The starting design was an antibody Fv modelled against NADH dehydrogenase [ubiquinone] 1 beta subcomplex subunit 7 from Sauria, an accessory subunit of mitochondrial complex I. All structures and binding effects here were computed, and none was measured.

Target sequence: MGAHLARRYAGGADTEPDPLAMPTFPPDLGLPGREPRTMVATAQQLSDGRVPLAQRDFCAHHLLRLMRCRRDAFPSLWQCQHLRHQWDSCQHHDYVMRMKEFERERRLLQRQKRIREREAAVAAE

Starting design: VH: QVQLKESGPDLVQPSQTLSLTCTVSGFSVRIYDVHWVRQPPGKGLEWVGTLRDDGATHYNSALKSRLSISRDTSKNQVFLKLSSLETEDTAMYYCTRDEEPDEDDTDMDYWGQGTSVTVSS VL: DIQMTQTTSSLSASLGDRVTFSCRASQDVIIFFNWYQQKPDGTVKLLIFYIDDLASGVPSRFSGSGSGTDYSLTIANLEQEDFATYFCQQDLDYPYTFGSGTKLEIK

This is the structural model for those sequences.
């Protein structure tokens, strides 16, 4: 208890995660059962499939399958609906995982700051 | 060892003010947030309020007009005051701390054992 | 305020069973969804945070799932210590709110 969306926006700049520099901490710190995400599609597969750079994410293998289905089934694109749902489901799961990673980074930065402040207060006595 | 212990009167009268103390050890209330949660007999858990590490308070809107949460950082204590008591305020009262796990502290939260408060004339 | 609804007040099960608890939030709580266990003696502990992450010391027979407004807790291979009351809770926004609880009783 204590996570909070409004707390996320009200936090100080020194404990706001930098998306370009994170993760600062080991991904399994205190959570030994968590597995890191892996790219399934290779760089060659993405280049050959002409996947836009913005869509080359952990779900791009689903997009490749969807793009092939839409090409082969044109104009009956409803036949690819299950592949679209698979890609959408993967993107939702990826969004949830990014939210968890970002929130974990913020909380660990806040803890690190609290520990530094506690140590500084003890040293000043 | 991290511990939280609630203390206060077990029987109070309506219209009086409830005063509870959460005494903590193993961590500093200047570093961690502390929450108050209550449970009326035979009912579920209800969040009462939060005292943040920086001293800011957040209260359950249903209780806000009667509720005050404060701390004494030198004694490592958190206080709950609930005025104008009603029989519906009869409950087990808990204080709790939570935190993200890291290499030095793998526990997510700690709860006190709770203290029973009966509001009866 | 975000309401957390546990429509089942009690479940009966035997040792070794698999049981699933359900909880519905009145709005999407994103990742800010937790499960708590309360033993018969009144002691409370966090079981699961962020939908499906196990708290420290919680056995792997516990698992969480769900998204948006619908969430579940599953216990595989029930043990004697698992007969308790289970509360869902959201911490997306104040006031933090709990479900009414589902009591797991031995059959």
């Amino acid at each position: 208890m204590g996570a909070h969306l409004a707390r996320r926006y009200a936090g100080g700049a020194d404990t706001e995660p930098d998306p370009l520099a994170m993760p600062t901490f080991p991904p399994d710190l205190g959570l030994p059962g968590r597995e890191p995400r892996t790219m399934v599609a290779t760089a060659q597969q993405l280049s050959d499939g002409r996947v836009p750079l913005a869509q080359r994410d952990f779900c791009a293998h689903h997009l490749l399958r969807l793009m092939r289905c839409r090409r082969d089934a044109f104009p009956s694109l409803w036949q690819c609906q299950h592949l679209r749902h698979q890609w959408d489901s993967c993107q939702h799961h990826d969004y949830v995982m990014r939210m968890k990673e970002f929130e974990r980074e913020r909380r660990l930065l806040q803890r690190q700051k609290r520990i530094r402040e506690r140590e500084a207060a003890v040293a000043a006595e | 060892q991290v511990q939280l212990k609630e203390s206060g009167p077990d029987l109070v009268q309506p219209s009086q003010t409830l005063s509870l103390t959460c005494t903590v050890s193993g961590f500093s209330v200047r570093i961690y947030d502390v929450h108050w949660v209550r449970q009326p007999p035979g009912k579920g858990l209800e969040w009462v309020g939060t005292l943040r590490d920086d001293g800011a308070t957040h209260y359950n809107s249903a209780l806000k007009s009667r509720l005050s949460i404060s701390r004494d950082t030198s004694k490592n204590q958190v206080f709950l005051k609930l005025s104008s008591l009603e029989t519906e305020d009869t409950a087990m009262y808990y204080c709790t701390r939570d935190e993200e796990p890291d290499e030095d502290d793998t526990d997510m939260d700690y709860w006190g054992q709770g203290t029973s408060v009966t509001v009866s004339s | 305020d975000i309401q957390m609804t546990q429509t089942t007040s009690s479940l009966s099960a035997s040792l070794g069973d698999r049981v699933t608890f359900s909880c519905r939030a009145s709005q999407d709580v994103i990742i800010f969804f937790n499960w708590y266990q309360q033993k018969p003696d009144g002691t409370v502990k966090l079981l699961i945070f962020y939908i499906d992450d196990l708290a420290s010391g919680v056995p792997s027979r516990f698992s969480g799932s769900g998204s948006g407004t619908d969430y579940s807790l599953t216990i595989a291979n029930l043990e004697q210590e698992d007969f308790a009351t289970y509360f869902c809770q959201q911490d997306l926004d104040y006031p933090y709110t709990f479900g009414s609880g589902t009591k797991l009783e031995i059959k």

Binder residues carry the prefix H: (heavy chain) or L: (light chain) and are numbered sequentially along each chain. Unprefixed residues, such as H4 or L31, belong to the target.

The light chain supplied most of the starting interface. In CDR-L1, L:I31 lay against V96, M99, K100 and E103 on a target helix, flanked by L:I30 on M99 and L:F32 on E103. CDR-L2 surrounded K100 with salt bridges from L:D52 and L:D53 and a backbone hydrogen bond involving L:Y50. Framework residue L:F49 rested on the target's L31, and L:D93 hydrogen-bonded to H4. On the heavy chain, H:I31 met R114, H:P101 touched G30 in a target loop, and H:D105 formed a salt bridge with R111.

## Step 1: H:53 and L:31

D to Q at position H:53 was combined with I to E at position L:31, and predicted affinity decreased sharply. H:D53, in CDR-H2, had made no steady contact, whereas L:I31 had covered V96, M99, K100 and E103. The variant could not be placed reliably. A glutamate beside nonpolar side chains and the acidic E103 was a plausible cause, although the mutations were not separated. The starting design remained the incumbent, the best so far.

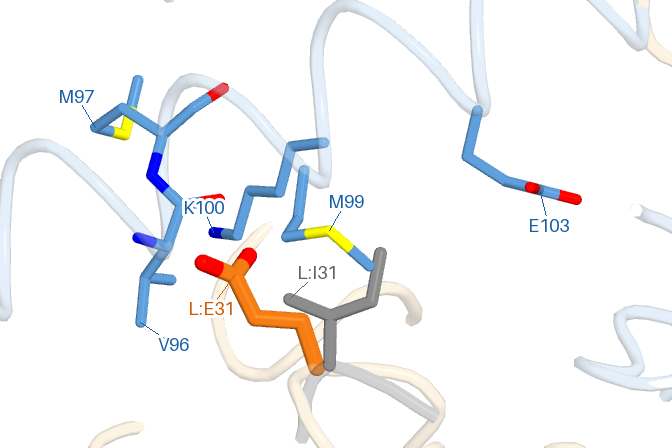
I to E at position L:31, overlaid on the incumbent's pose, with the old side chain gray, the new one orange, and target residues including V96, M99, K100 and E103 blue. Throughout, dashed lines are the polar contacts of just the one model drawn; the text counts only contacts that most of the models share.

## Step 2: H:101 and L:91

With P to F at position H:101 and D to S at position L:91, predicted binding was greatly reduced. H:P101 in CDR-H3 had rested on G30, while L:D91 in CDR-L3 had no stable partner on the target. No dependable pose emerged. Exchanging a rigid proline for a bulky aromatic residue may have reshaped CDR-H3, but the serine could also have contributed. Both were discarded.

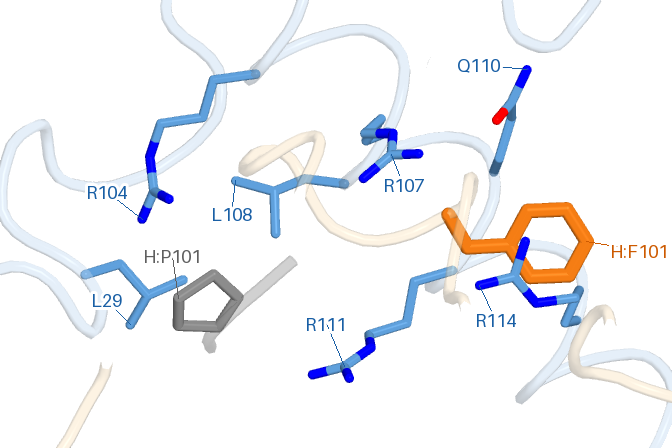
P to F at position H:101, superimposed on the incumbent's pose, with target L29, R107, L108 and R111.

## Step 3: H:53 and H:102

Mutating D to R at position H:53 and D to E at position H:102 made the modelled interaction much weaker. H:D53 had no consistent contact, and H:D102 in CDR-H3 had only grazed G30 and R111. The variant's placement was uncertain, and those sparse contacts did not explain the loss. Repulsion between the new arginine and this arginine-rich target was one possibility. The incumbent stood.

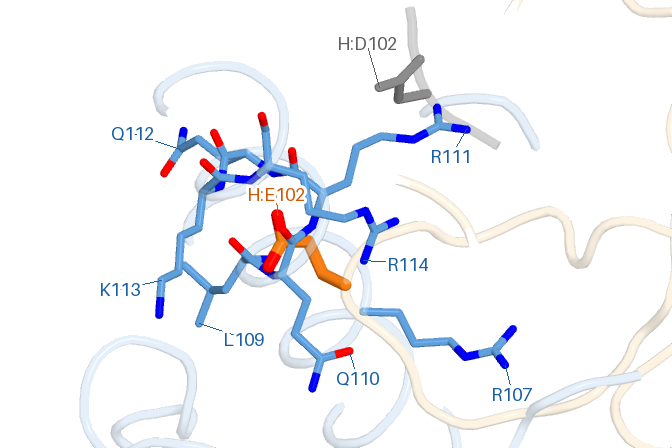
D to E at position H:102, laid onto the incumbent's pose, with target R107, Q110, R111 and R114.

## Step 4: H:33

After D to Y at position H:33, predicted affinity decreased. This CDR-H1 aspartate had not engaged the target steadily, and the tyrosine variant gave no trustworthy pose, so contacts offered no explanation. The larger ring or the missing charge might have disturbed neighbouring binder loops. The aspartate stayed.

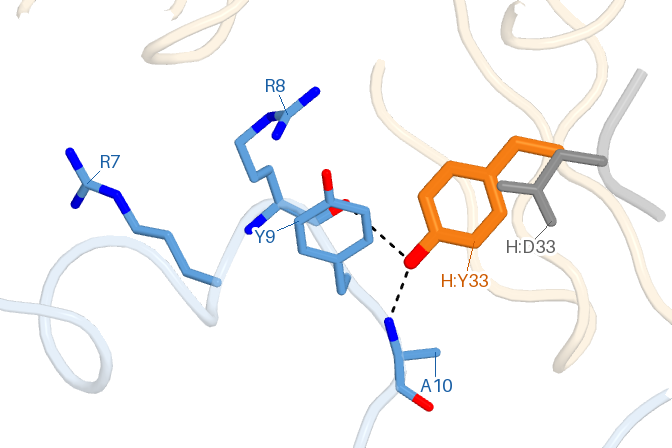
D to Y at position H:33, with target R7, R8, Y9 and A10.

## Step 5: H:30 and L:32

R to E at position H:30, together with F to L at position L:32, reduced predicted binding by a wide margin. H:R30 in CDR-H1 had lacked a lasting contact, but the ring of L:F32 had lain against E103. The new geometry was unresolved. Leucine may have been a poor substitute for that flat surface, though the charge reversal could not be excluded as the cause. Neither mutation was kept.

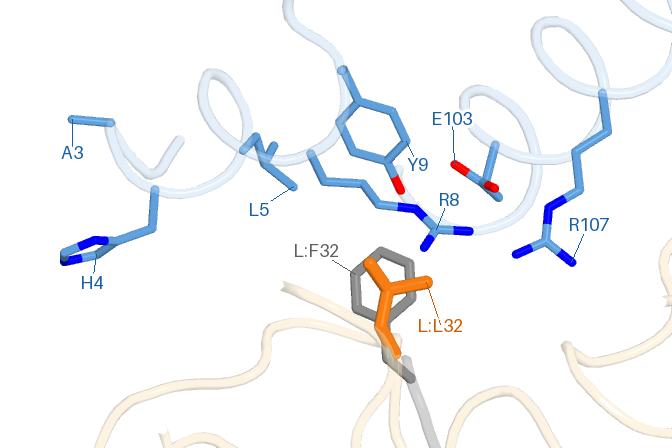
F to L at position L:32, with target L5, R8, E103 and R107.

## Step 6: L:52

The mutation D to W at position L:52 left the modelled interaction far weaker. The CDR-L2 aspartate had formed a salt bridge with K100, and the tryptophan variant had no well-defined pose. Because a bulky neutral ring cannot pair with lysine as a carboxylate does, the result suggested a need for negative charge, small size or both. L:D52 was retained.

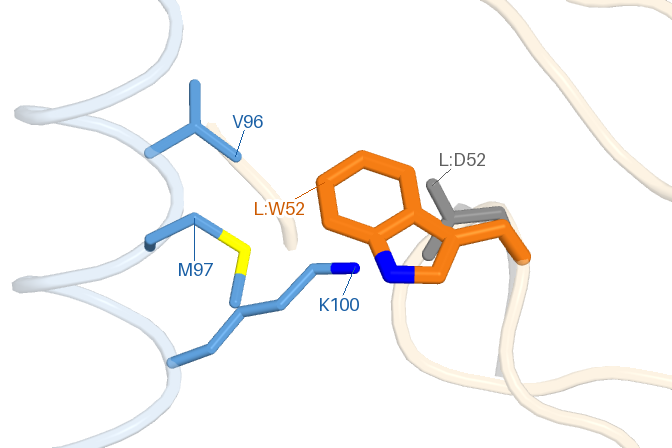
D to W at position L:52, overlaid on the incumbent's pose, with target V96, M97 and K100.

## Step 7: L:91

With D to Y at position L:91, predicted binding was essentially unchanged. Where the CDR-L3 aspartate had made no steady contact, tyrosine reached A3. Elsewhere, H:D53 gained a salt bridge with R7, and L:F98 met M1. The target's N-terminus apparently accommodated the ring, but the added contacts brought no net benefit, and the mutation was not adopted.

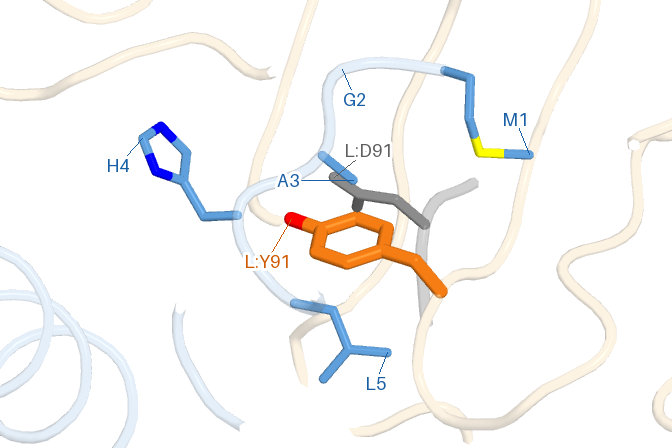
D to Y at position L:91, with target M1 through L5.

## Step 8: L:92

L to P at position L:92 left predicted affinity about the same. The CDR-L3 leucine had brushed H4, and proline touched H4 and L5 just as lightly. H:E99 gained packing and a salt bridge with R107, and H:E100 settled against R111, while L:I31 lost contact with V96. These shifts may have offset one another. The incumbent was kept.

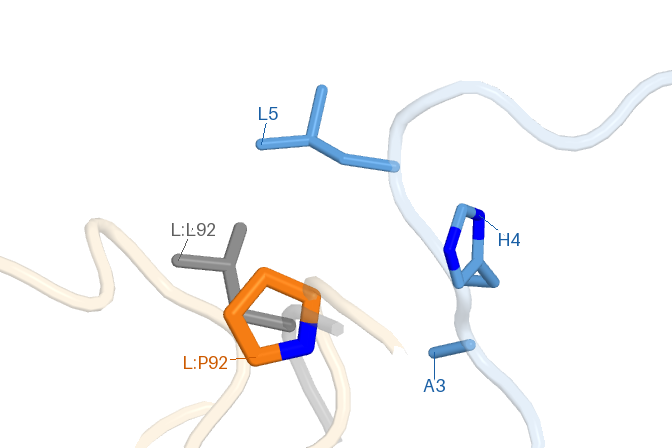
L to P at position L:92, with target A3, H4 and L5.

## Step 9: H:107

After D to Y at position H:107, predicted affinity increased. The CDR-H3 aspartate had no regular partner, whereas tyrosine lay against the target's G30 and L31. Backbone hydrogen bonds also appeared between H:E99 and R107 and between H:D102 and R111. An aromatic ring probably suited this nonpolar stretch of loop better than a carboxylate had. The variant became the incumbent.

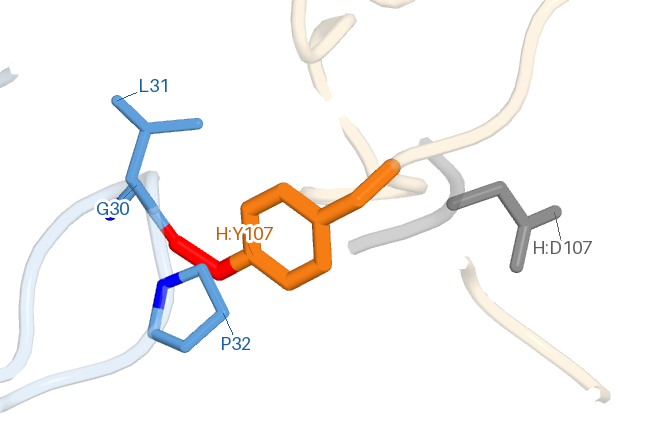
D to Y at position H:107, with target G30, L31 and P32.

## Step 10: H:98 and H:99

D to S at position H:98 was paired with E to D at position H:99, and the modelled interaction got much weaker. Within CDR-H3, H:D98 had made no steady contact, but H:E99 had held R107 through packing, a salt bridge and a backbone hydrogen bond. The variant could not be positioned with confidence. Aspartate kept the charge but, being a methylene shorter, may have lacked the reach; losing H:D98 could also have altered the loop. The pair was dropped.

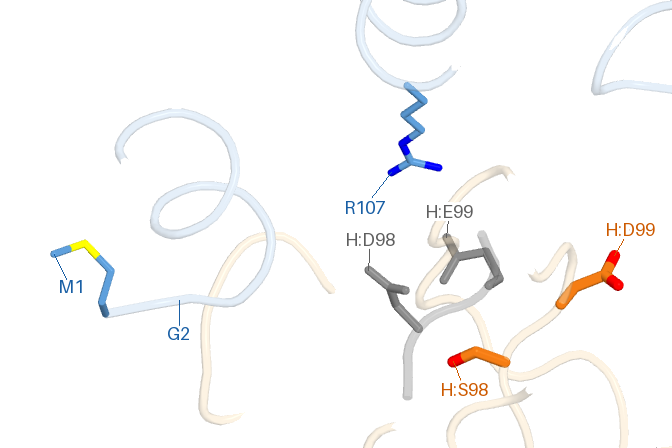
D to S at position H:98 and E to D at position H:99, with target M1, G2 and R107.

## Step 11: H:105

Changing D to Y at position H:105 greatly reduced predicted binding. The CDR-H3 aspartate had formed a salt bridge with R111, and no reliable arrangement was found with tyrosine. The same substitution had helped at H:107, but here it removed an acid with a charged partner, which probably accounted for the difference. H:D105 stayed.

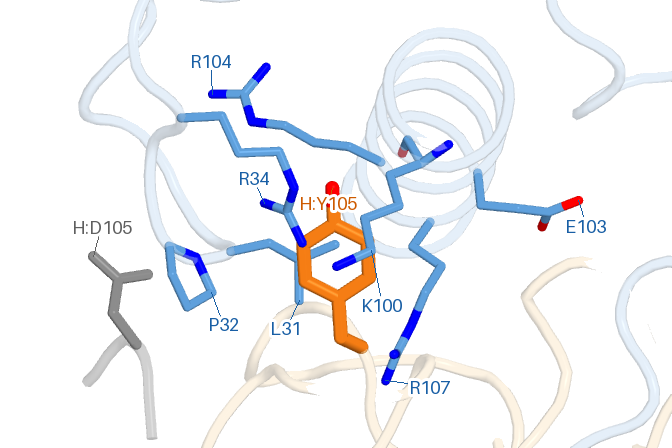
D to Y at position H:105, superimposed on the incumbent's pose, with target L31, R34, R104 and R107.

## Step 12: H:31

With I to L at position H:31, the modelled interaction got stronger. In the incumbent, this CDR-H1 isoleucine had only packed against R114. Leucine contacted R114, E117 and R118 and recovered the backbone hydrogen bond to R114 seen at the start. Nearby, H:R30 gained a salt bridge with E117, and H:Y32 switched its hydrogen bond from R114 to R118. Moving the side-chain branch away from the backbone seemingly let the loop fit better along the helix. The mutation joined H:Y107 in the incumbent.

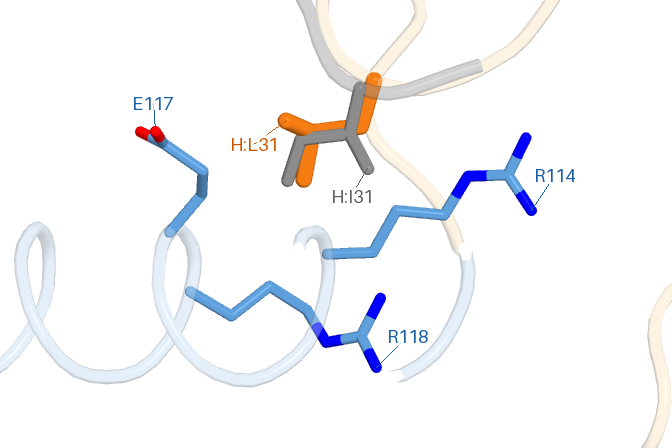
I to L at position H:31, with target R114, E117 and R118.

## Step 13: H:106

T to G at position H:106 caused a large decrease in predicted affinity. The threonine had no persistent target contact and the variant's pose was uncertain, so the contacts did not account for the result. Glycine may have changed the conformations that CDR-H3 preferred. The incumbent was unchanged.

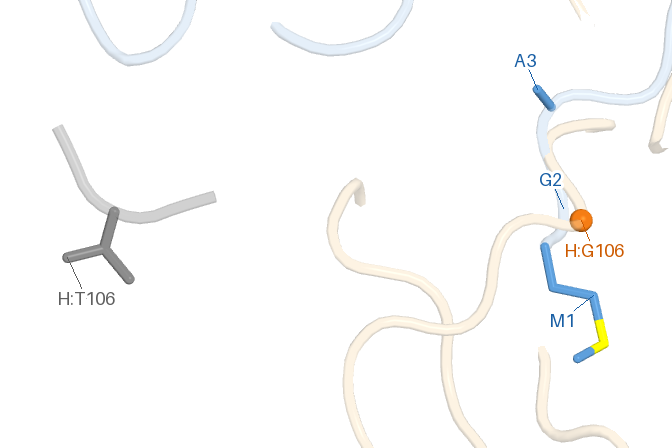
T to G at position H:106, laid onto the incumbent's pose, with target M1, G2 and A3.

## Step 14: H:103 and H:106

When E to P at position H:103 accompanied T to G at position H:106, predicted binding was improved. Proline preserved the glutamate's packing against L29 and R111 but gave up its salt bridge with R111. H:G106 skimmed G30, and L:I2 gained contact with H4. Proline was the only difference from step 13, so its rigidity may have organized the glycine-containing CDR-H3. It was never tried alone, which left open whether it needed the glycine. Both mutations were carried forward.

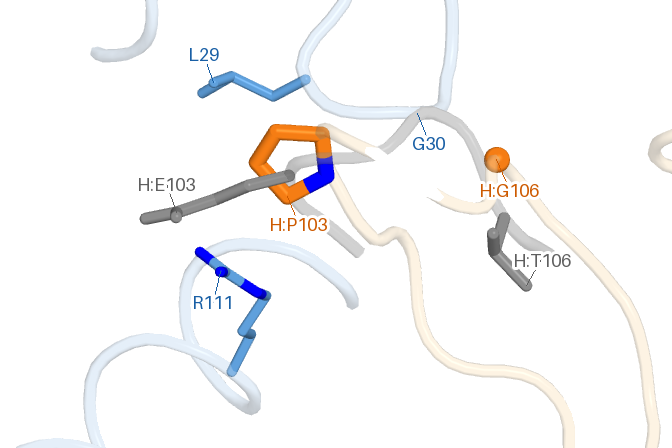
E to P at position H:103 and T to G at position H:106, with target L29, G30 and R111.

## The resulting design and what the predictions favored

The step 14 variant was the best overall. It carried H:L31, H:P103, H:G106 and H:Y107, had a confidently modelled interface, and showed far stronger predicted binding than the starting design.

Final design: VH: QVQLKESGPDLVQPSQTLSLTCTVSGFSVRLYDVHWVRQPPGKGLEWVGTLRDDGATHYNSALKSRLSISRDTSKNQVFLKLSSLETEDTAMYYCTRDEEPDPDDGYMDYWGQGTSVTVSS VL: DIQMTQTTSSLSASLGDRVTFSCRASQDVIIFFNWYQQKPDGTVKLLIFYIDDLASGVPSRFSGSGSGTDYSLTIANLEQEDFATYFCQQDLDYPYTFGSGTKLEIK

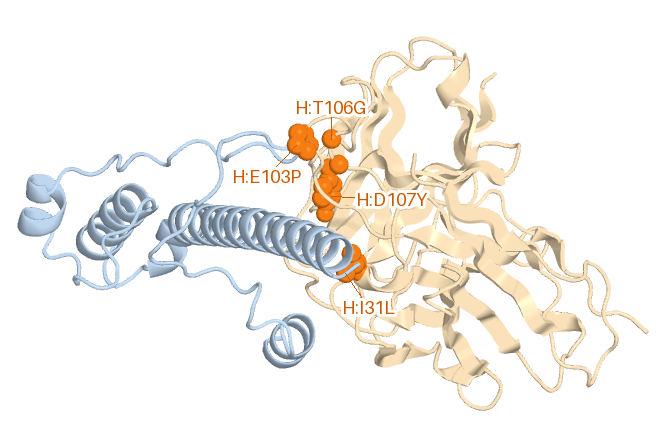
The whole final complex, with the target pale blue, the binder pale orange and the side chains that differ from the start as orange spheres.

On the light chain, the predictions favored keeping nonpolar side chains at L:30 and L:31 against the patch around M99, aromatic rings at L:32 and L:50 against E103, and acids at L:52 and L:53 beside K100. Of these, only L:52 was tested alone. Tyrosine at L:91 and proline at L:92 were each tolerated without benefit.

On the heavy chain, they favored leucine at H:31 along R114, E117 and R118, and tyrosine at H:107, which finally lay on the target's L31 and hydrogen-bonded to R107. Prolines suited the rest of that site, with H:P101 against G30, L31, R107 and L108, and H:P103 against L29 and R111, while H:E100 paired with R114. The results also supported retaining H:D105 and the H:D98 and H:E99 pair, although none appeared among the final contacts.

The predictions argued against putting aromatic rings in place of the acids that paired with K100 or R111, and against glycine at H:106 without proline at H:103. Less conclusively, they disfavored a charge at L:31. Nor was a residue safe to change merely because it lacked a target contact, as tyrosine at H:33 showed.